The target is an HTH arsR-type domain-containing protein from Chroogloeocystis siderophila.

Target sequence: MVPKISPAEVFKALGDEHRLKIIEYLASSQSCCEPSDGICACDIQDLVGLSQATVSHHMKILVQAGLVTSEKRGRLVYYSINPEGFAIALELARKYFDFALLPKPIQLEVKG

Starting minibinder sequence: SEERERLERMFERAREAARSIFKKMDEVIEILDELEEEEEEEDEEEEELIEELKELLEMMKIARRLIRIFIIYFSKQLARLDQ

In silico complex, binder last:
Amino acid sequence: MVPKISPAEVFKALGDEHRLKIIEYLASSQSCCEPSDGICACDIQDLVGLSQATVSHHMKILVQAGLVTSEKRGRLVYYSINPEGFAIALELARKYFDFALLPKPIQLEVKG
Amino acid sequence: SEERERLERMFERAREAARSIFKKMDEVIEILDELEEEEEEEDEEEEELIEELKELLEMMKIARRLIRIFIIYFSKQLARLDQ
């Protein structure tokens, strides 16, 4: 019942400079907080300089693409990299690039 | 240990995808260089191909960024598990 995510949806999710910056931040910052496995939405707001509502929208897109997971801890939402999602996204991209680079038949035309 | 093995398998899958993507990026770049080097007038079809290849290259650059991010993340996670 859940529709499959296409390569186009993955690239759309990552076609925003803020979302790429957020992912890069999540990937490099998780090693800092051993008891915590994620980054709070407020830290993301500080990183990108956007409103809470706009950040929430961006994170929803990243979660739907499978690149990020979220977890509630009390009233706050924490976000983490989803490494399986990254592996799937890279494989989808590889397949897309394989298809896009397939040779196309050359049309032959007879000269008069 | 199971977590380490799972991360290593995911890393290996990502490395294979990365190698393929980088090789294809080089191929697209070479094709674009060849097309821009030619001084012919295959107007709309060639122009459309060039545009398609440039768009494809931009998508490949996004994938390259993901690969770099994933490598950084994976390296840090493995280092933590080694402690």
């Amino acid at each position: 019942m859940v529709p499959k995510i296409s390569p186009a949806e993955v690239f759309k999710a990552l076609g925003d400079e803020h979302r790429l910056k957020i992912i890069e931040y999540l990937a490099s910052s998780q090693s800092c907080c051993e008891p915590s496995d994620g980054i709070c939405a407020c830290d993301i707001q500080d990183l990108v300089g956007l409103s809470q509502a706009t950040v929430s929208h961006h994170m929803k897109i990243l979660v739907q693409a499978g690149l990020v997971t979220s977890e509630k801890r009390g009233r706050l939402v924490y976000y983490s990299i989803n490494p399986e999602g990254f592996a799937i996204a890279l494989e989808l991209a590889r397949k897309y690039f394989d298809f896009a680079l397939l040779p196309k038949p050359i049309q032959l035309e007879v000269k008069g | 240990s199971e977590e380490r093995e799972r991360l290593e398998r995911m890393f290996e899958r990502a490395r294979e995808a990365a190698r393929s993507i980088f090789k294809k990026m080089d191929e697209v770049i070479e094709i674009l260089d060849e097309l821009e080097e030619e001084e012919e007038e295959e107007d709309e079809e060639e122009e459309e191909l060039i545009e398609e290849l440039k768009e494809l290259l931009e998508m490949m650059k996004i994938a390259r960024r993901l690969i770099r991010i994933f490598i950084i993340y994976f390296s840090k996670q493995l280092a933590r598990l080694d402690q």

All structures and effects described here came from computed predictions, and none was measured.

With M59L, the binder's predicted association with the target improved. On the binder's second helix, Met59 had rested against the target's Phe11, Tyr96 and Phe97, and leucine kept the same partners. Being less flexible, it may have filled this aromatic patch at a smaller cost in freedom of motion. This design became the current lead.

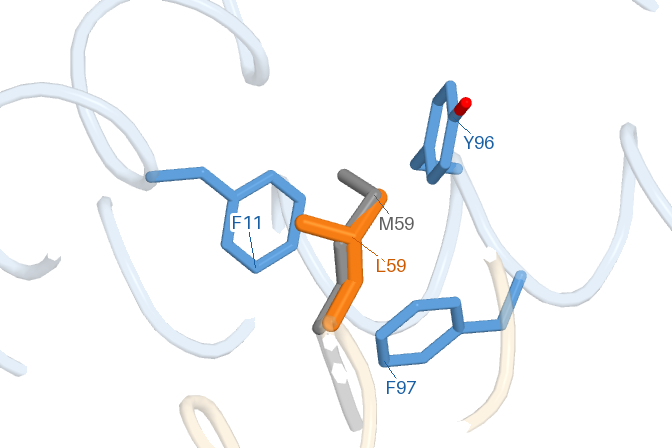
M59L, with the old side chain in gray, the new one in orange, and target residues Phe11, Tyr96 and Phe97 in blue. Throughout, dashed lines are the polar contacts of just the one model drawn; the text follows the consensus of the predictions, so the two can differ.

When it came to V28I, modelled binding got much worse. Both side chains reached from the first helix to the target's Leu101, but in the variant the binder's Ser20 and Ile21 lost touch with target Arg94. The extra bulk may have nudged that helix out of place.

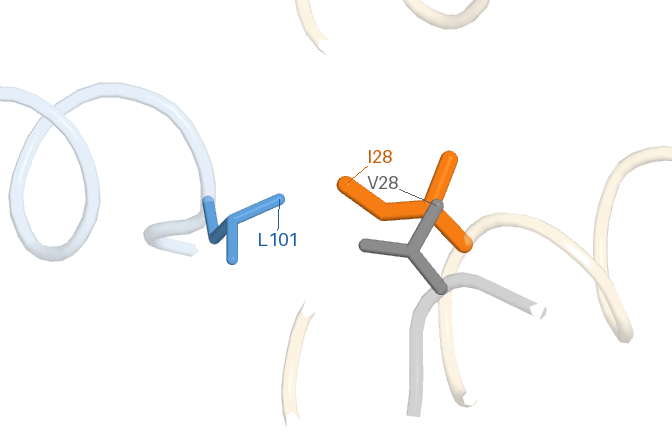
V28I beside the target's Leu101.

The K24F variant's affinity was estimated to be far below that of the current lead. Lys24 had lain along the target's Asp98 and Leu101, whereas with phenylalanine the binder could not be placed reliably. A rigid, uncharged ring was probably a poor neighbor for the aspartate.

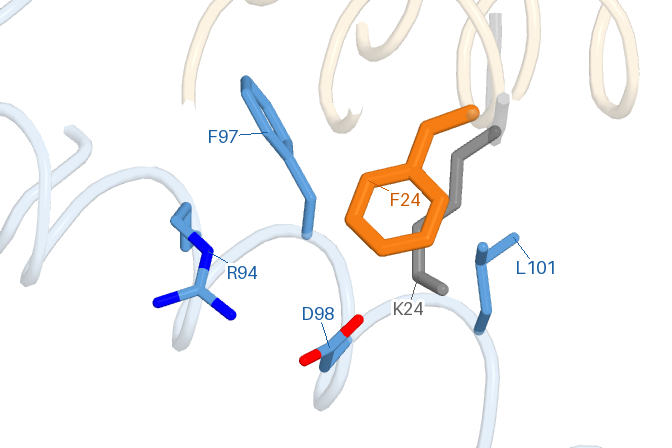
K24F with target residues Arg94, Phe97, Asp98 and Leu101.

The takeaway for I69Y was that predicted binding deteriorated. Ile69 had touched the target's Ile23, Glu24 and Phe86. Tyrosine gave up Phe86, and the salt bridge from binder Arg65 to target Glu24 disappeared too, suggesting that the ring fitted less snugly and disturbed its surroundings.

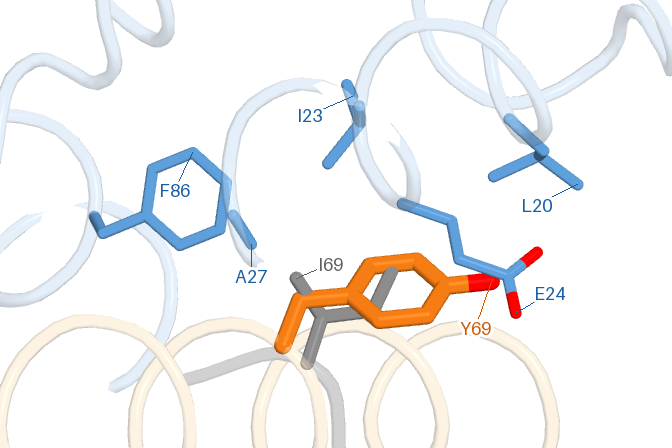
I69Y near the target's Ile23, Glu24 and Phe86.

With L66R, association seemed to deteriorate sharply in the prediction. Leu66 had sat among the target's Leu14, Phe86 and Leu90, and the variant yielded no trustworthy binding arrangement. Burying a charge among such oily side chains is costly, which was the likely cause.

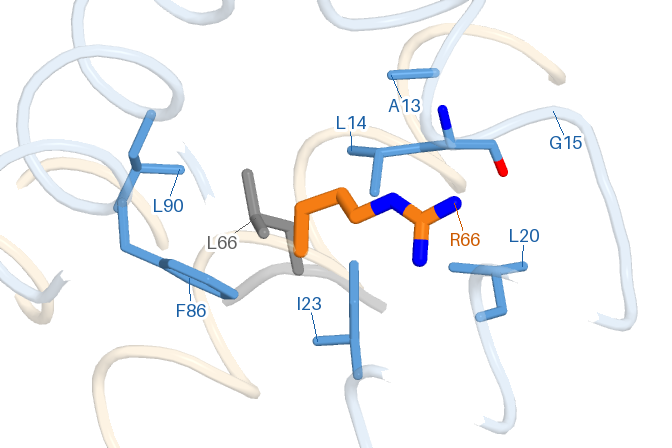
L66R laid onto the earlier design's pose, with target residues Leu14, Phe86 and Leu90.

As for L56P, computed binding got far worse. Leu56 had nestled against the target's Tyr96, Phe97, Ala100 and Leu101, but with proline no convincing complex emerged. Proline cannot donate a backbone hydrogen bond, so it probably distorted the second helix as well as removing the leucine's packing.

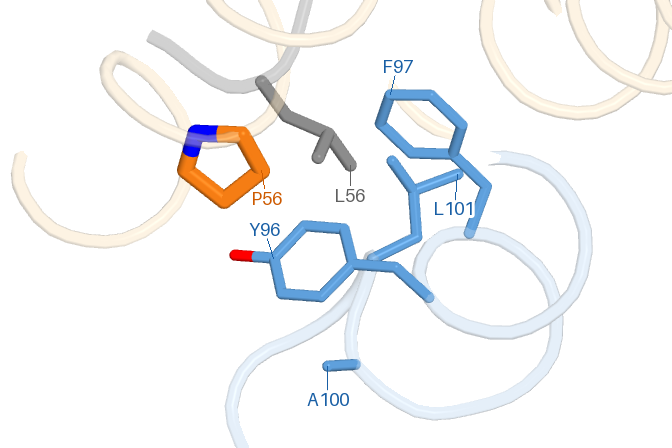
L56P with the target's Tyr96, Phe97, Ala100 and Leu101.

The K24I variant's estimated affinity was much lower than the current lead's. Isoleucine kept the lysine's contacts with target Asp98 and Leu101 and added Phe97, yet it offered no charge to complement the aspartate. Together with K24F, this suggested that the position needed lysine's flexible, positively charged side chain more than extra hydrophobic contact.

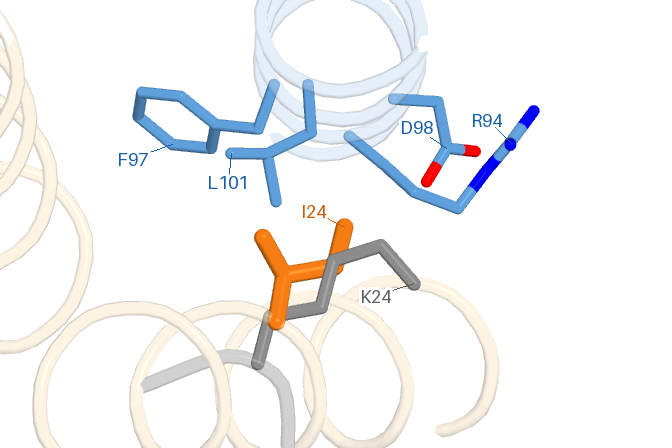
K24I alongside target residues Phe97, Asp98 and Leu101.

For L59T, the upshot was a large drop in predicted binding. Threonine still met the target's Phe11 and Phe97, but both it and binder Leu56 lost Tyr96. Small, polar and branched close to the backbone, it presumably filled the aromatic patch poorly and suited the helix less well.

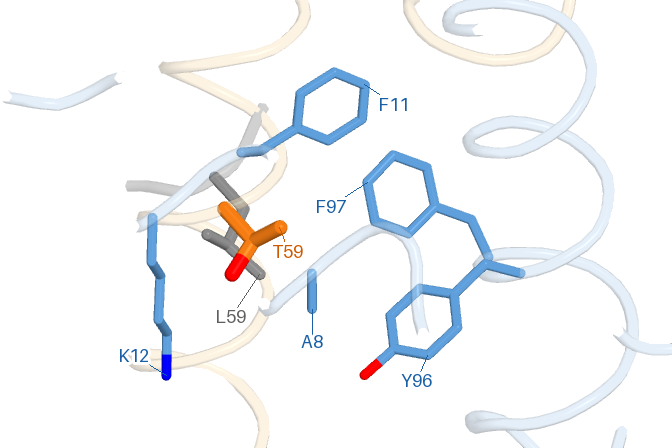
L59T among the target's Phe11, Tyr96 and Phe97.

With L32I, the modelled association weakened. Neither residue at this first-helix position made a consistent contact with the target, although binder Lys24 lost target Leu101 and binder Leu59 lost target Tyr96. The effect was presumably indirect, perhaps through the binder's own packing.

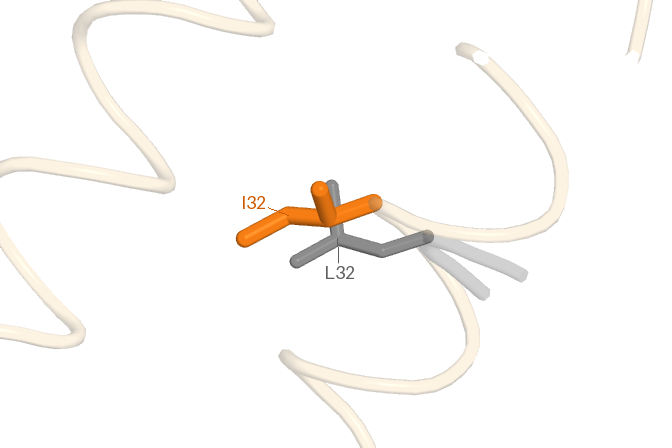
L32I, with no target residue close enough to be drawn.

Turning to K76Y, binding was predicted to get worse. Lys76 had touched Ser31 of the target, and tyrosine reached Ser28 as well, while distant binder Leu56 lost target Tyr96. The ring brought no benefit at this polar edge, and the local contacts did not explain the decline.

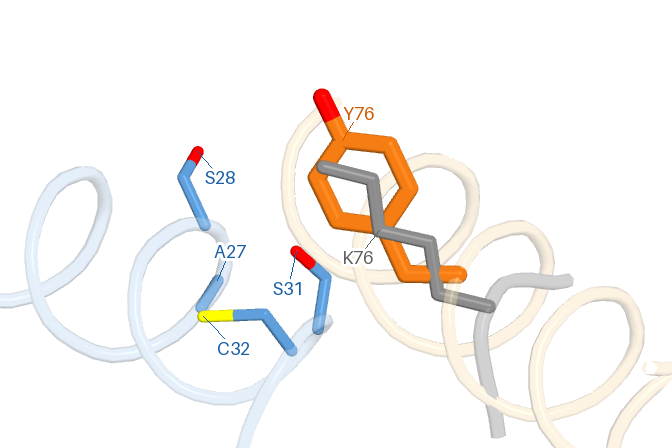
K76Y near target residues Ser28 and Ser31.

The A63M variant's affinity was estimated to be higher than that of the current lead. Ala63 had reached only the target's Phe97. Methionine kept that contact and extended to Val10, Phe11, Leu14, Leu90 and Ala93, apparently filling a hydrophobic hollow that alanine had left vacant. Although binder Leu59 lost target Tyr96, this design took over as the current lead, carrying M59L + A63M.

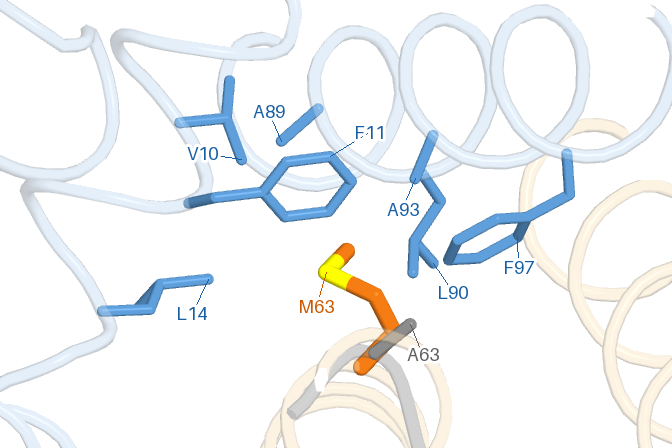
A63M surrounded by the target's Val10, Phe11, Leu14, Leu90, Ala93 and Phe97.

The takeaway for I67A was that computed binding improved. Alanine still touched the target's Leu90, as isoleucine had. On the binder's first helix, Arg13 gained a salt bridge to target Glu91 and Ala17 also met that glutamate, while binder Tyr73 and Lys76 let go of target Gln30 and Ser31, respectively. Trimming the side chain may have let the first helix settle closer. The current lead now carried M59L + A63M + I67A.

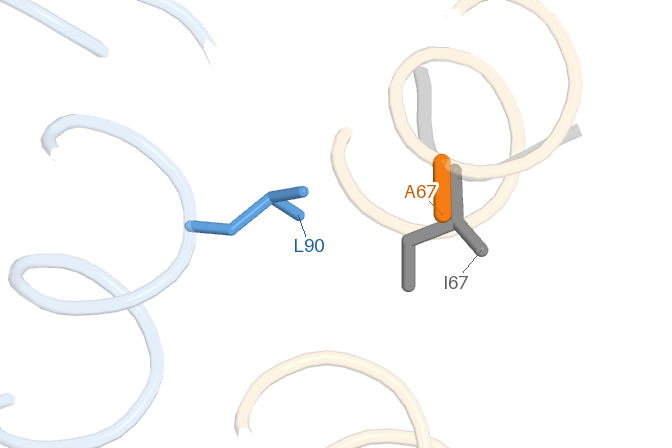
I67A next to the target's Leu90.

With I21F, predicted association fell off steeply. Ile21 had fitted against the target's Ala93, Arg94 and Phe97, whereas the variant had no dependable docked position. Phenylalanine was probably too bulky where the binder's first helix pressed against this target helix.

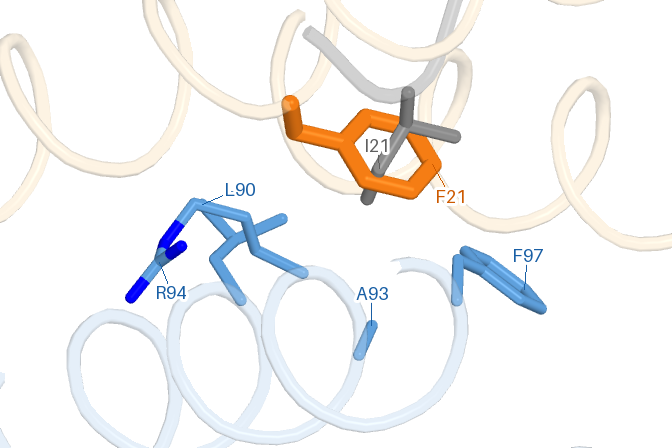
I21F with target residues Ala93, Arg94 and Phe97.

When it came to D26R, modelled binding got worse. Neither aspartate nor arginine engaged the target steadily, but the binder's Arg13 and Ala17 lost their packing against target Glu91, and its Ala14 lost target Ala87. The charge reversal may have shifted the first helix, though the contacts did not show how.

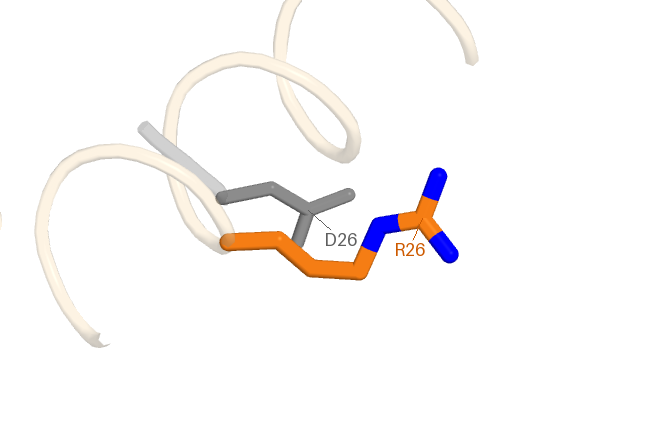
D26R, which has no target residue near enough to show.

The Y73I variant's estimated affinity was far below the current lead's. Isoleucine retained the tyrosine's target partners, Ala27, Ile81 and Pro83, but neighboring binder residues Phe70 and Ile72 lost target Pro83 and Ser28, respectively. The broad ring probably covered this surface and seated the end of the helix in a way the shorter side chain could not.

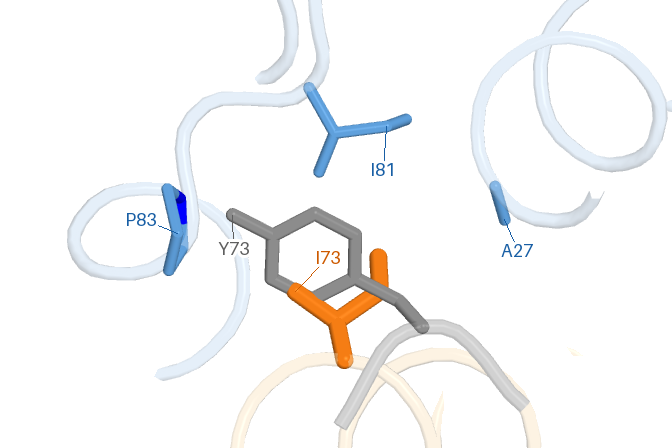
Y73I against the target's Ala27, Ile81 and Pro83.

For L59I, the upshot was weaker predicted binding. Isoleucine touched the target's Phe11 and Phe97 just as leucine had, but binder Met63 lost target Val10. Since the two side chains are isomers, shape was the likely issue: like threonine, isoleucine branches right beside the backbone.

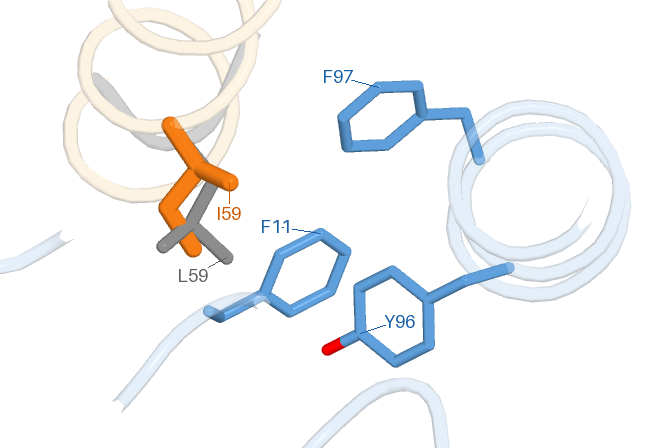
L59I with target residues Phe11, Tyr96 and Phe97.

The best design overall combined M59L + A63M + I67A. It was predicted to bind far better than the starting design, with a confidently modelled interface.

Final sequence: SEERERLERMFERAREAARSIFKKMDEVIEILDELEEEEEEEDEEEEELIEELKELLELMKIMRRLARIFIIYFSKQLARLDQ

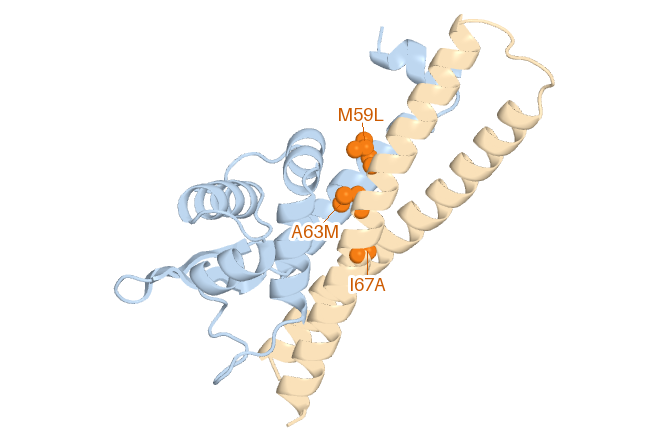
The final complex, with the target in pale blue, the binder in pale orange and the side chains that differ from the start as orange spheres.

For this target, the predictions favored a closely fitted hydrophobic face on the binder's second helix. Leu56 and Leu59 covered the area around target Phe97, Met63 filled the hollow lined by target Phe11, Leu14 and Ala93, and Leu66 and Ile69 met target Phe86. Position 67 did better with a small alanine against target Leu90, while position 73 preferred tyrosine's ring over target Ile81 and Pro83.

On the binder's first helix, the predictions favored the modest bulk of Ile21 and Val28, against target Phe97 and Leu101, respectively. Salt bridges bordered the hydrophobic patch, joining binder Arg13, Lys24 and Arg65 to target Glu91, Asp98 and Glu24, in that order, although only Lys24 was tested directly.

The predictions argued against a buried charge at binder position 66, proline at 56, branching beside the backbone at 59, hydrophobic replacements for Lys24, extra bulk at 21 or 28, and tyrosine at 69 or 76. They also favored leaving the binder's Leu32 and Asp26 alone, even though neither steadily touched the target.